# Reading a minibinder's interface with an HPr domain, mutation by mutation

The target is an HPr domain-containing protein from Paenibacillus: MRVHEIVIADDLRPEYLQQIVQYANQYRSDIKIRFEAECMQLDAKSILGMMLIPIRRGTRLTIQTKGADEEEAIEMMSSMLEKKEHQV

The starting design is an 89-residue helical minibinder: KKALVYKIMKAMDAEVANLDSDPNGYEKAEFLAKHMSDQMAKNVISMIFPEDSKEAKEMFKIFKKKYRKIKKQLLKWVKKNKKKYLLNQ

Co-folded model of the target and the binder:
């Protein structure tokens, strides 16, 4: 199991959110997104779940992966969710 | 932009189709059915299309209809699977 906490650099727009979900579905591992302030956990492979609440700039969340490819999965998720932060 | 909406709707259908093979399917479906609303469908369209545009109105009608159908499917699936879930607790 791998765990990584991040702060969202930019609002996740539907086009990018759909891409994140699409990439998440390519991994065997379970991929969970936990919102620290909300006590809420979403499945990163679920477009229905990921659309339930807006993920805004400044949102603090924890990525959790568990499975055969959990290291690759958490690296991909961290890269996509932190991408804009590096450009600033 | 229209293509993105249809891509999202296709992904929604695929998620529902996979519930039977998802070990967390019951809890996921119950959670989703509880929180889905027309306002969330409107929010998605508003982020893709300019507010009050002709395209926004057209796509919202289509997306809202699909979104409501998915919610009904989730509620039906939850009802069908409730007994099985409770027996496994």
């Amino acid at each position: 199991m791998r765990v990584h906490e991040i702060v969202i650099a930019d609002d996740l727009r539907p086009e990018y959110l759909q891409q994140i979900v699409q990439y998440a579905n390519q991994y065997r591992s379970d991929i969970k997104i936990r919102f620290e302030a909300e006590c809420m956990q979403l499945d990163a492979k679920s477009i229905l779940g990921m659309m339930l609440i807006p993920i805004r700039r400044g949102t603090r969340l924890t990525i959790q992966t568990k499975g055969a490819d959990e290291e690759e999965a958490i690296e991909m998720m961290s890269s996509m969710l932190e991408k804009k932060e590096h450009q600033v | 932009k229209k293509a993105l909406v249809y891509k999202i709707m296709k992904a929604m259908d695929a998620e529902v189709a996979n519930l039977d093979s998802d070990p967390n399917g019951y809890e996921k479906a119950e959670f989703l059915a509880k929180h889905m609303s027309d306002q969330m469908a409107k929010n998605v369209i508003s982020m893709i299309f300019p507010e009050d545009s002709k395209e926004a109105k057209e796509m919202f009608k289509i997306f809202k209809k699909k979104y409501r159908k998915i919610k009904k499917q989730l509620l039906k699936w939850v009802k069908k699977n409730k007994k099985k879930y409770l027996l496994n607790q």

The site centres on a target helix bearing the hydrophobic Ile47, Leu48, Met51 and Leu52. Ser46 sits just before this helix, a nearby strand carries Met40, Leu42 and Asp43, and another target helix presents Pro14, Glu15 and Gln18. From here on, residues belong to the binder unless marked as the target's.

All structures and binding outcomes here are computed predictions, and none is measured in an experiment. Each candidate is made from the baseline, the best design so far, and compared with it.

## Alanine 11 to glutamine

Q: Ala11, in helix 1, rests against target Ile47. With glutamine here, is the candidate predicted to be a poorer binder than the starting design?

A: No, it is a better predicted binder and becomes the baseline. Gln11 keeps the old contact, lies against target Gln18 and hydrogen-bonds to its backbone, while Met12 now reaches target Ile47. A long, neutral side chain seems suited to bridging these polar and hydrophobic neighbours.

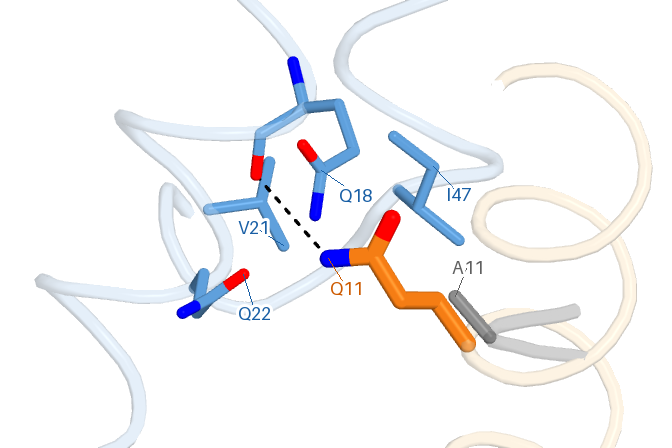
Alanine 11 to glutamine, with the old side chain in gray, the new one in orange, and target Gln18, Val21, Gln22 and Ile47 in blue. Only one of the repeated predictions is pictured each time, with dashes for its possible hydrogen bonds; only those that persist from model to model count as bonds in the text.

## Leucine 74 to phenylalanine

Q: Leu74, in helix 4, only grazes target Leu48. For binding, is phenylalanine an upgrade or a downgrade?

A: A predicted downgrade. Phe74 and Tyr67 both meet target Leu48, but Ile8, Met12 and Leu32 lose touch with target Gln18, Ile47 and Leu52, respectively. The ring may unsettle the surrounding packing.

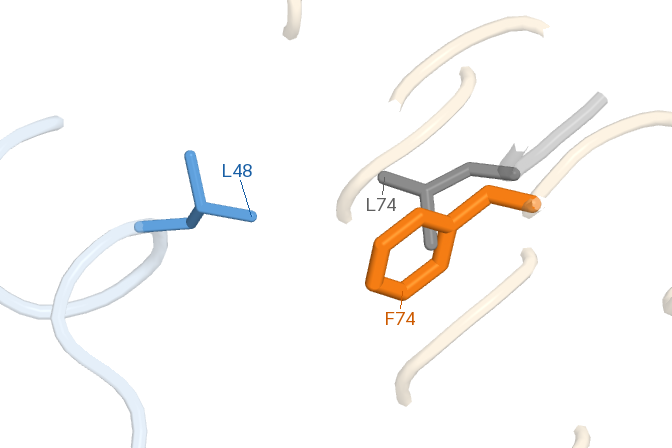
Leucine 74 to phenylalanine, beside target Leu48.

## Histidine 35 to asparagine

Q: His35, in helix 2, lies against target Leu52. Would a candidate with asparagine outcompete the baseline for the target?

A: Plausibly not; they look evenly matched in prediction, and histidine stays. Asn35 still touches target Leu52, so that contact apparently needs no ring.

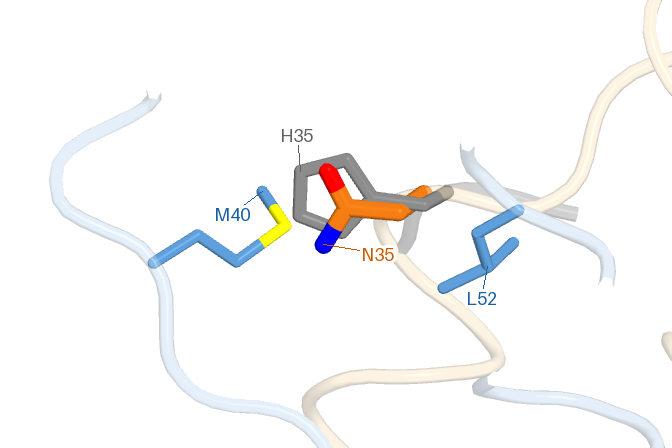
Histidine 35 to asparagine, near target Met40 and Leu52.

## Leucine 4 to asparagine

Q: Leu4, early in helix 1, contacts target Glu15 and Gln18. Does asparagine here make a poorer binder?

A: No, an equivalent one as modelled, so leucine stays. Asn4 touches only target Glu15, and Gln11 bonds to the side chain of target Gln18 instead of its backbone. Neither the leucine nor that backbone bond seems essential.

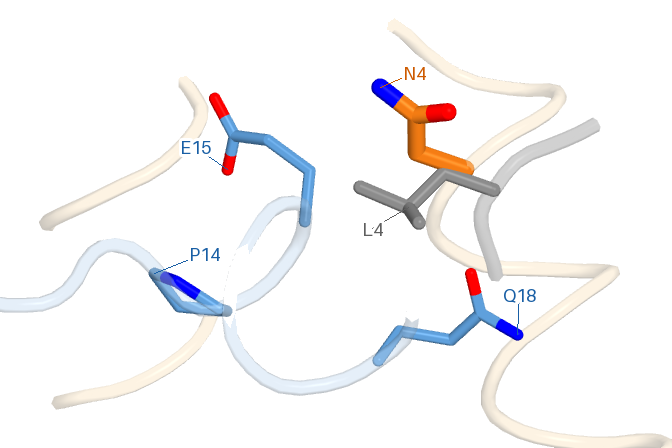
Leucine 4 to asparagine, near target Pro14, Glu15 and Gln18.

## Glutamine 11 to serine

Q: Gln11 spans target Gln18 and Ile47. Is the much smaller serine an upgrade or a downgrade?

A: A downgrade in computed binding. Ser11 hydrogen-bonds to target Gln18, but both it and Met12 lose target Ile47. A hydrogen bond alone probably cannot replace glutamine's reach.

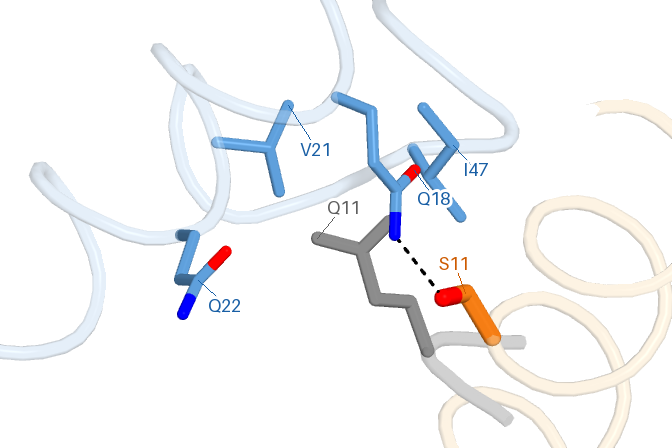
Glutamine 11 to serine, with target Gln18 and Ile47.

## Isoleucine 8 to threonine

Q: Ile8, in helix 1, sits against target Gln18 and Met51. Would the threonine candidate outcompete the baseline?

A: No, it is predicted to lose. Thr8 retains target Met51 and hydrogen-bonds to target Gln18, but Gln11 and Met12 come away from target Ile47. The new polar contact likely fails to repay the lost hydrophobic packing.

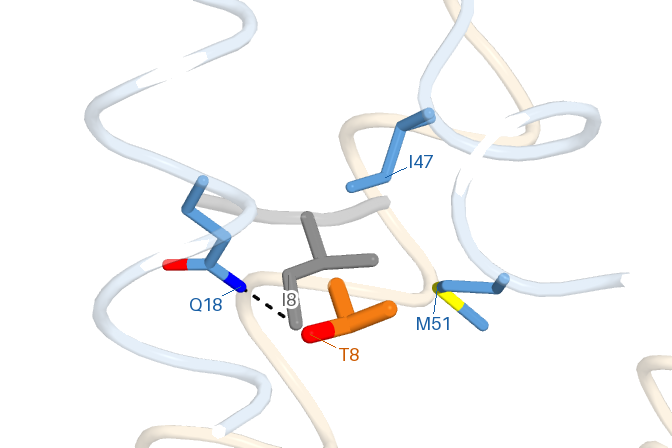
Isoleucine 8 to threonine, among target Gln18, Ile47 and Met51.

## Methionine 12 to leucine and glutamate 15 to leucine

Q: In helix 1, Met12 touches target Ile47 and Leu48, while Glu15 hydrogen-bonds to their backbone and to target Ser46. With leucine at both positions, is the candidate a poorer binder?

A: Yes, it is predicted to be far poorer, and it cannot be placed reliably on the target. The first turn of a helix exposes backbone NH groups that suit a carboxylate, and leucine cannot bond to them. That is a likely cause, though the two mutations are not separated here.

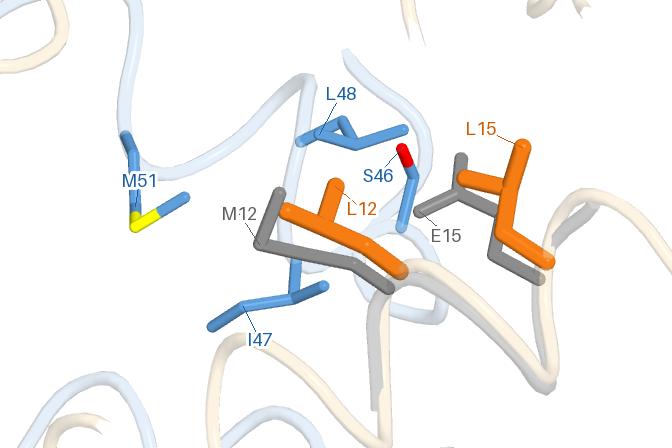
Methionine 12 to leucine and glutamate 15 to leucine, overlaid on the baseline's pose beside target Ser46, Ile47, Leu48 and Met51.

## Lysine 28 to isoleucine

Q: Lys28, in helix 2, forms a salt bridge with target Asp43. Is isoleucine an upgrade or a downgrade?

A: A large predicted downgrade. Ile28 hardly reaches the aspartate, and Gln11, Met12 and Met47 also lose contacts. A shorter, uncharged side chain cannot make the ion pair, which probably anchors this edge of the interface.

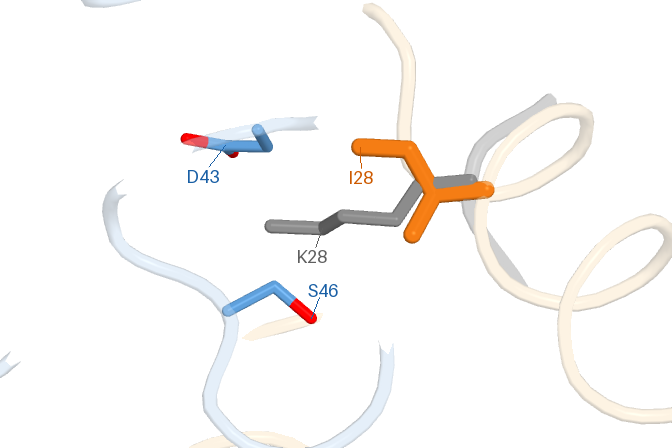
Lysine 28 to isoleucine, near target Asp43 and Ser46.

## Glutamine 11 to asparagine

Q: Gln11 contacts target Gln18 and Ile47, and asparagine offers the same amide on a shorter chain. Would that candidate outcompete the baseline?

A: No, it is expected to lose. Like serine, Asn11 hydrogen-bonds to target Gln18 but misses target Ile47, again suggesting that length matters.

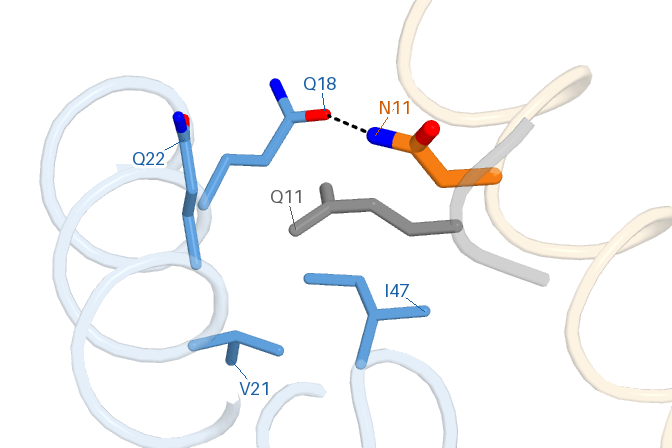
Glutamine 11 to asparagine, with target Gln18 and Ile47.

## Glutamine 11 to glutamate

Q: Glutamate matches the length with which Gln11 reaches target Gln18 and Ile47, but carries a negative charge. Does it make a poorer binder?

A: Yes, a poorer predicted binder. Glu11 touches both residues and hydrogen-bonds to target Gln18, yet Ile8 loses target Gln18 and Met12 loses target Ile47. Length appears insufficient without the neutral amide, perhaps because a charge is costly to shield from water.

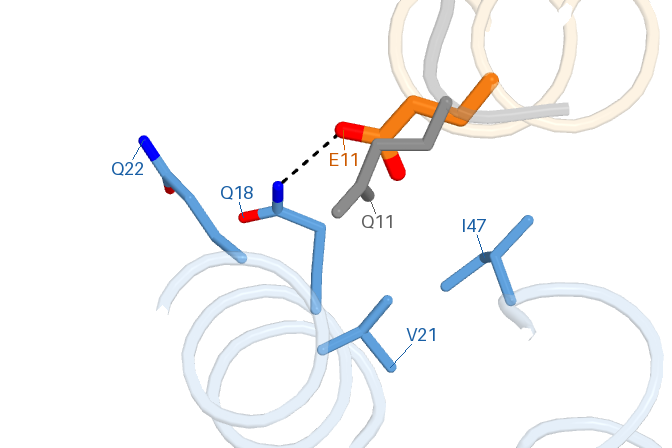
Glutamine 11 to glutamate, with target Gln18 and Ile47.

## Methionine 12 to leucine and asparagine 24 to tyrosine

Q: Met12 lies on target Ile47 and Leu48, while Asn24, in a loop, just brushes target Asp30 and Lys32. Is leucine at 12 with tyrosine at 24 an upgrade or a downgrade?

A: A steep predicted downgrade, with no dependable bound structure to inspect. Both candidates containing Leu12 fare badly, so branched leucine may fit less well than flexible methionine, but neither tests it alone.

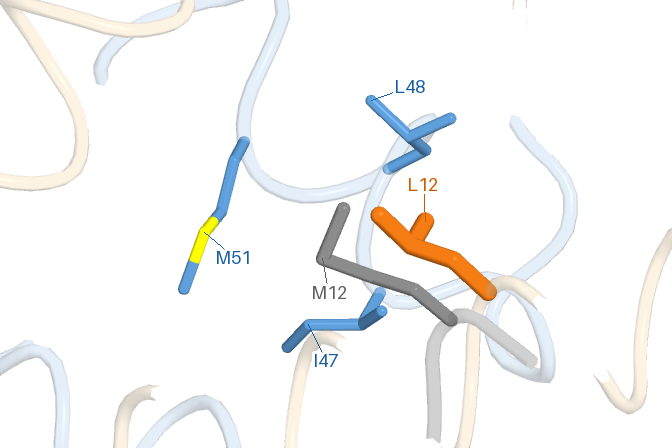
Methionine 12 to leucine, with target Ile47, Leu48 and Met51.

## Lysine 7 to serine

Q: Lys7, in helix 1, leans on target Gln18. Would the serine candidate outcompete the baseline?

A: Yes, the prediction is that it would, and Ser7 joins Gln11 in the baseline. Both now hydrogen-bond to the side chain of target Gln18, which loses its contacts with Leu4 and Ile8 and its backbone bond to Gln11. His35 also gains target Met40. A small hydroxyl may partner the target's amide better than a long lysine does.

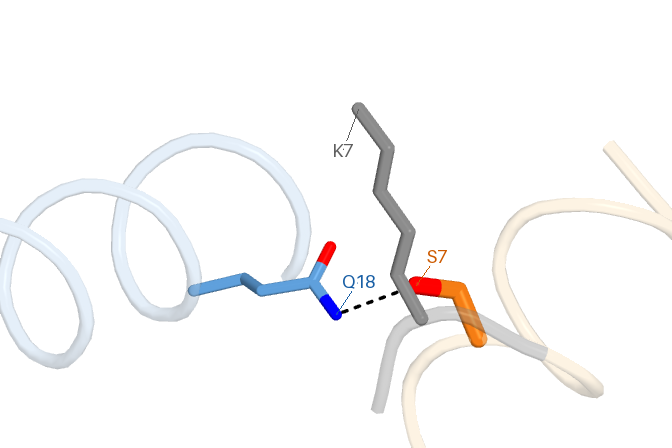
Lysine 7 to serine, beside target Gln18.

## Isoleucine 8 to histidine and histidine 35 to tyrosine

Q: Ile8 now touches target Met51, and His35 touches target Met40 and Leu52. With histidine at 8 and tyrosine at 35, is the candidate a poorer binder?

A: Yes, far poorer as computed. His8 leaves target Met51 for target Pro14, Gln18 and Ile47, bonding to the proline's backbone, while Tyr35 keeps only target Leu52. Giving up those methionine contacts may outweigh the gains, but neither mutation can be singled out.

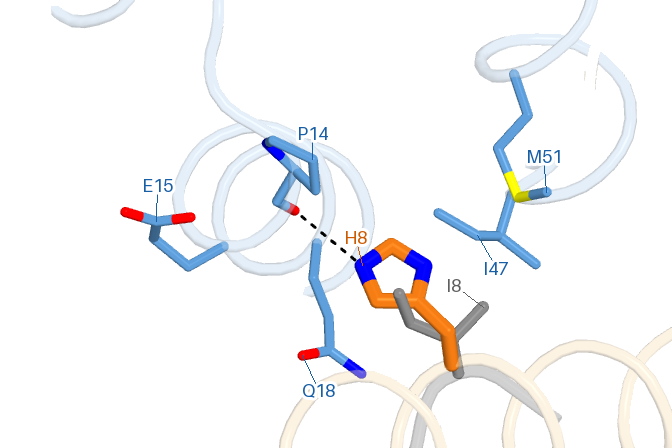
Isoleucine 8 to histidine, among target Pro14, Gln18, Ile47 and Met51.

## Methionine 40 to phenylalanine

Q: The binder's Met40, in helix 3, rests on target Leu52. Is phenylalanine an upgrade or a downgrade?

A: A large downgrade in modelled binding. Phe40 touches target Met51 and Leu52, while Ile70 loses target Leu48. The rigid ring may crowd the interface, though the contacts do not explain so large a drop.

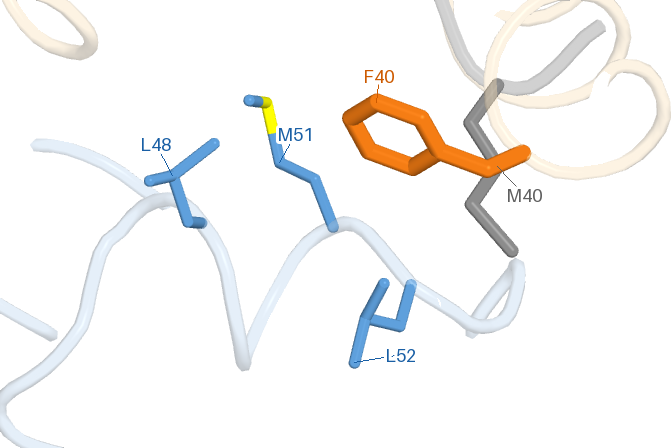
Methionine 40 to phenylalanine, near target Leu48, Met51 and Leu52.

## Glutamate 15 to methionine

Q: The binder's Glu15 hydrogen-bonds to target Ser46 and the backbone of target Ile47 and Leu48. Would a candidate with methionine here outcompete the baseline?

A: No, it is predicted to lose by a wide margin, and its position on the target becomes uncertain. This time Glu15 changes alone, supporting the inference that its carboxylate caps the target helix in a way hydrophobic side chains cannot.

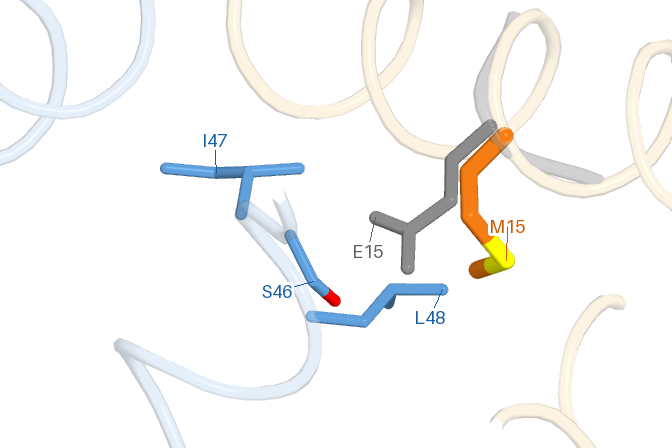
Glutamate 15 to methionine, overlaid on the baseline's pose beside target Ser46, Ile47 and Leu48.

## Serine 21 to lysine and tyrosine 67 to valine

Q: Ser21, in helix 1, has no lasting contact with the target, and Tyr67, in helix 4, only skims target Leu52. Does lysine at 21 with valine at 67 make a poorer binder?

A: No, a better predicted binder, and both mutations are kept. Neither new residue consistently touches the target, but Ile8 gains target Gln18 and Met36 gains target Leu48. The benefit may come indirectly through the binder's own packing, and cannot be assigned to either mutation.

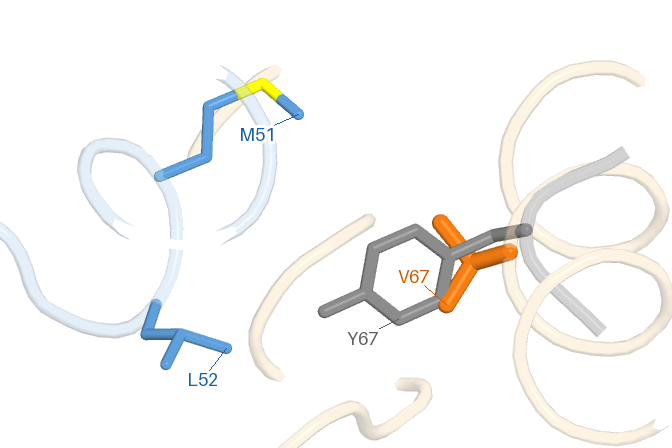
Tyrosine 67 to valine, near target Met51 and Leu52.

## What this target wants from a binder

The best design combines lysine 7 to serine, alanine 11 to glutamine, serine 21 to lysine and tyrosine 67 to valine. It is predicted to bind far better than the start, with a confidently modelled interface.

Its sequence is: KKALVYSIMKQMDAEVANLDKDPNGYEKAEFLAKHMSDQMAKNVISMIFPEDSKEAKEMFKIFKKKVRKIKKQLLKWVKKNKKKYLLNQ

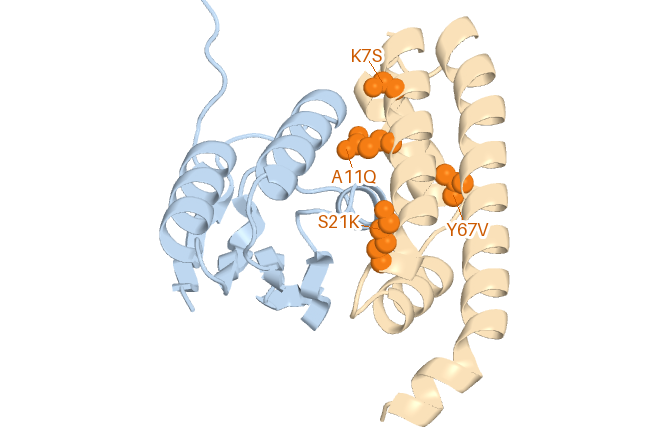
The final complex, with the target in pale blue, the binder in pale orange and side chains that differ from the start as orange spheres.

The predictions favor two charged anchors: glutamate at 15 to cap the helix after target Ser46, and lysine at 28 to pair with target Asp43. Around target Gln18 they favor neutral hydrogen-bonding partners, a small serine at 7 and a glutamine at 11 long enough to reach target Ile47.

Over target Leu48, Met51 and Leu52, they favor keeping the hydrophobic cover that includes Ile8, Met12 and Met40. Phe31, Leu32 and Val44 contribute to it too, but are untested. Positions 4 and 35 each tolerate asparagine.

The predictions argue against hydrophobic replacements for either anchor, shorter or negatively charged residues at 11, polar residues at 8, and phenylalanine at 40 or 74. A new contact is best judged alongside whatever it displaces.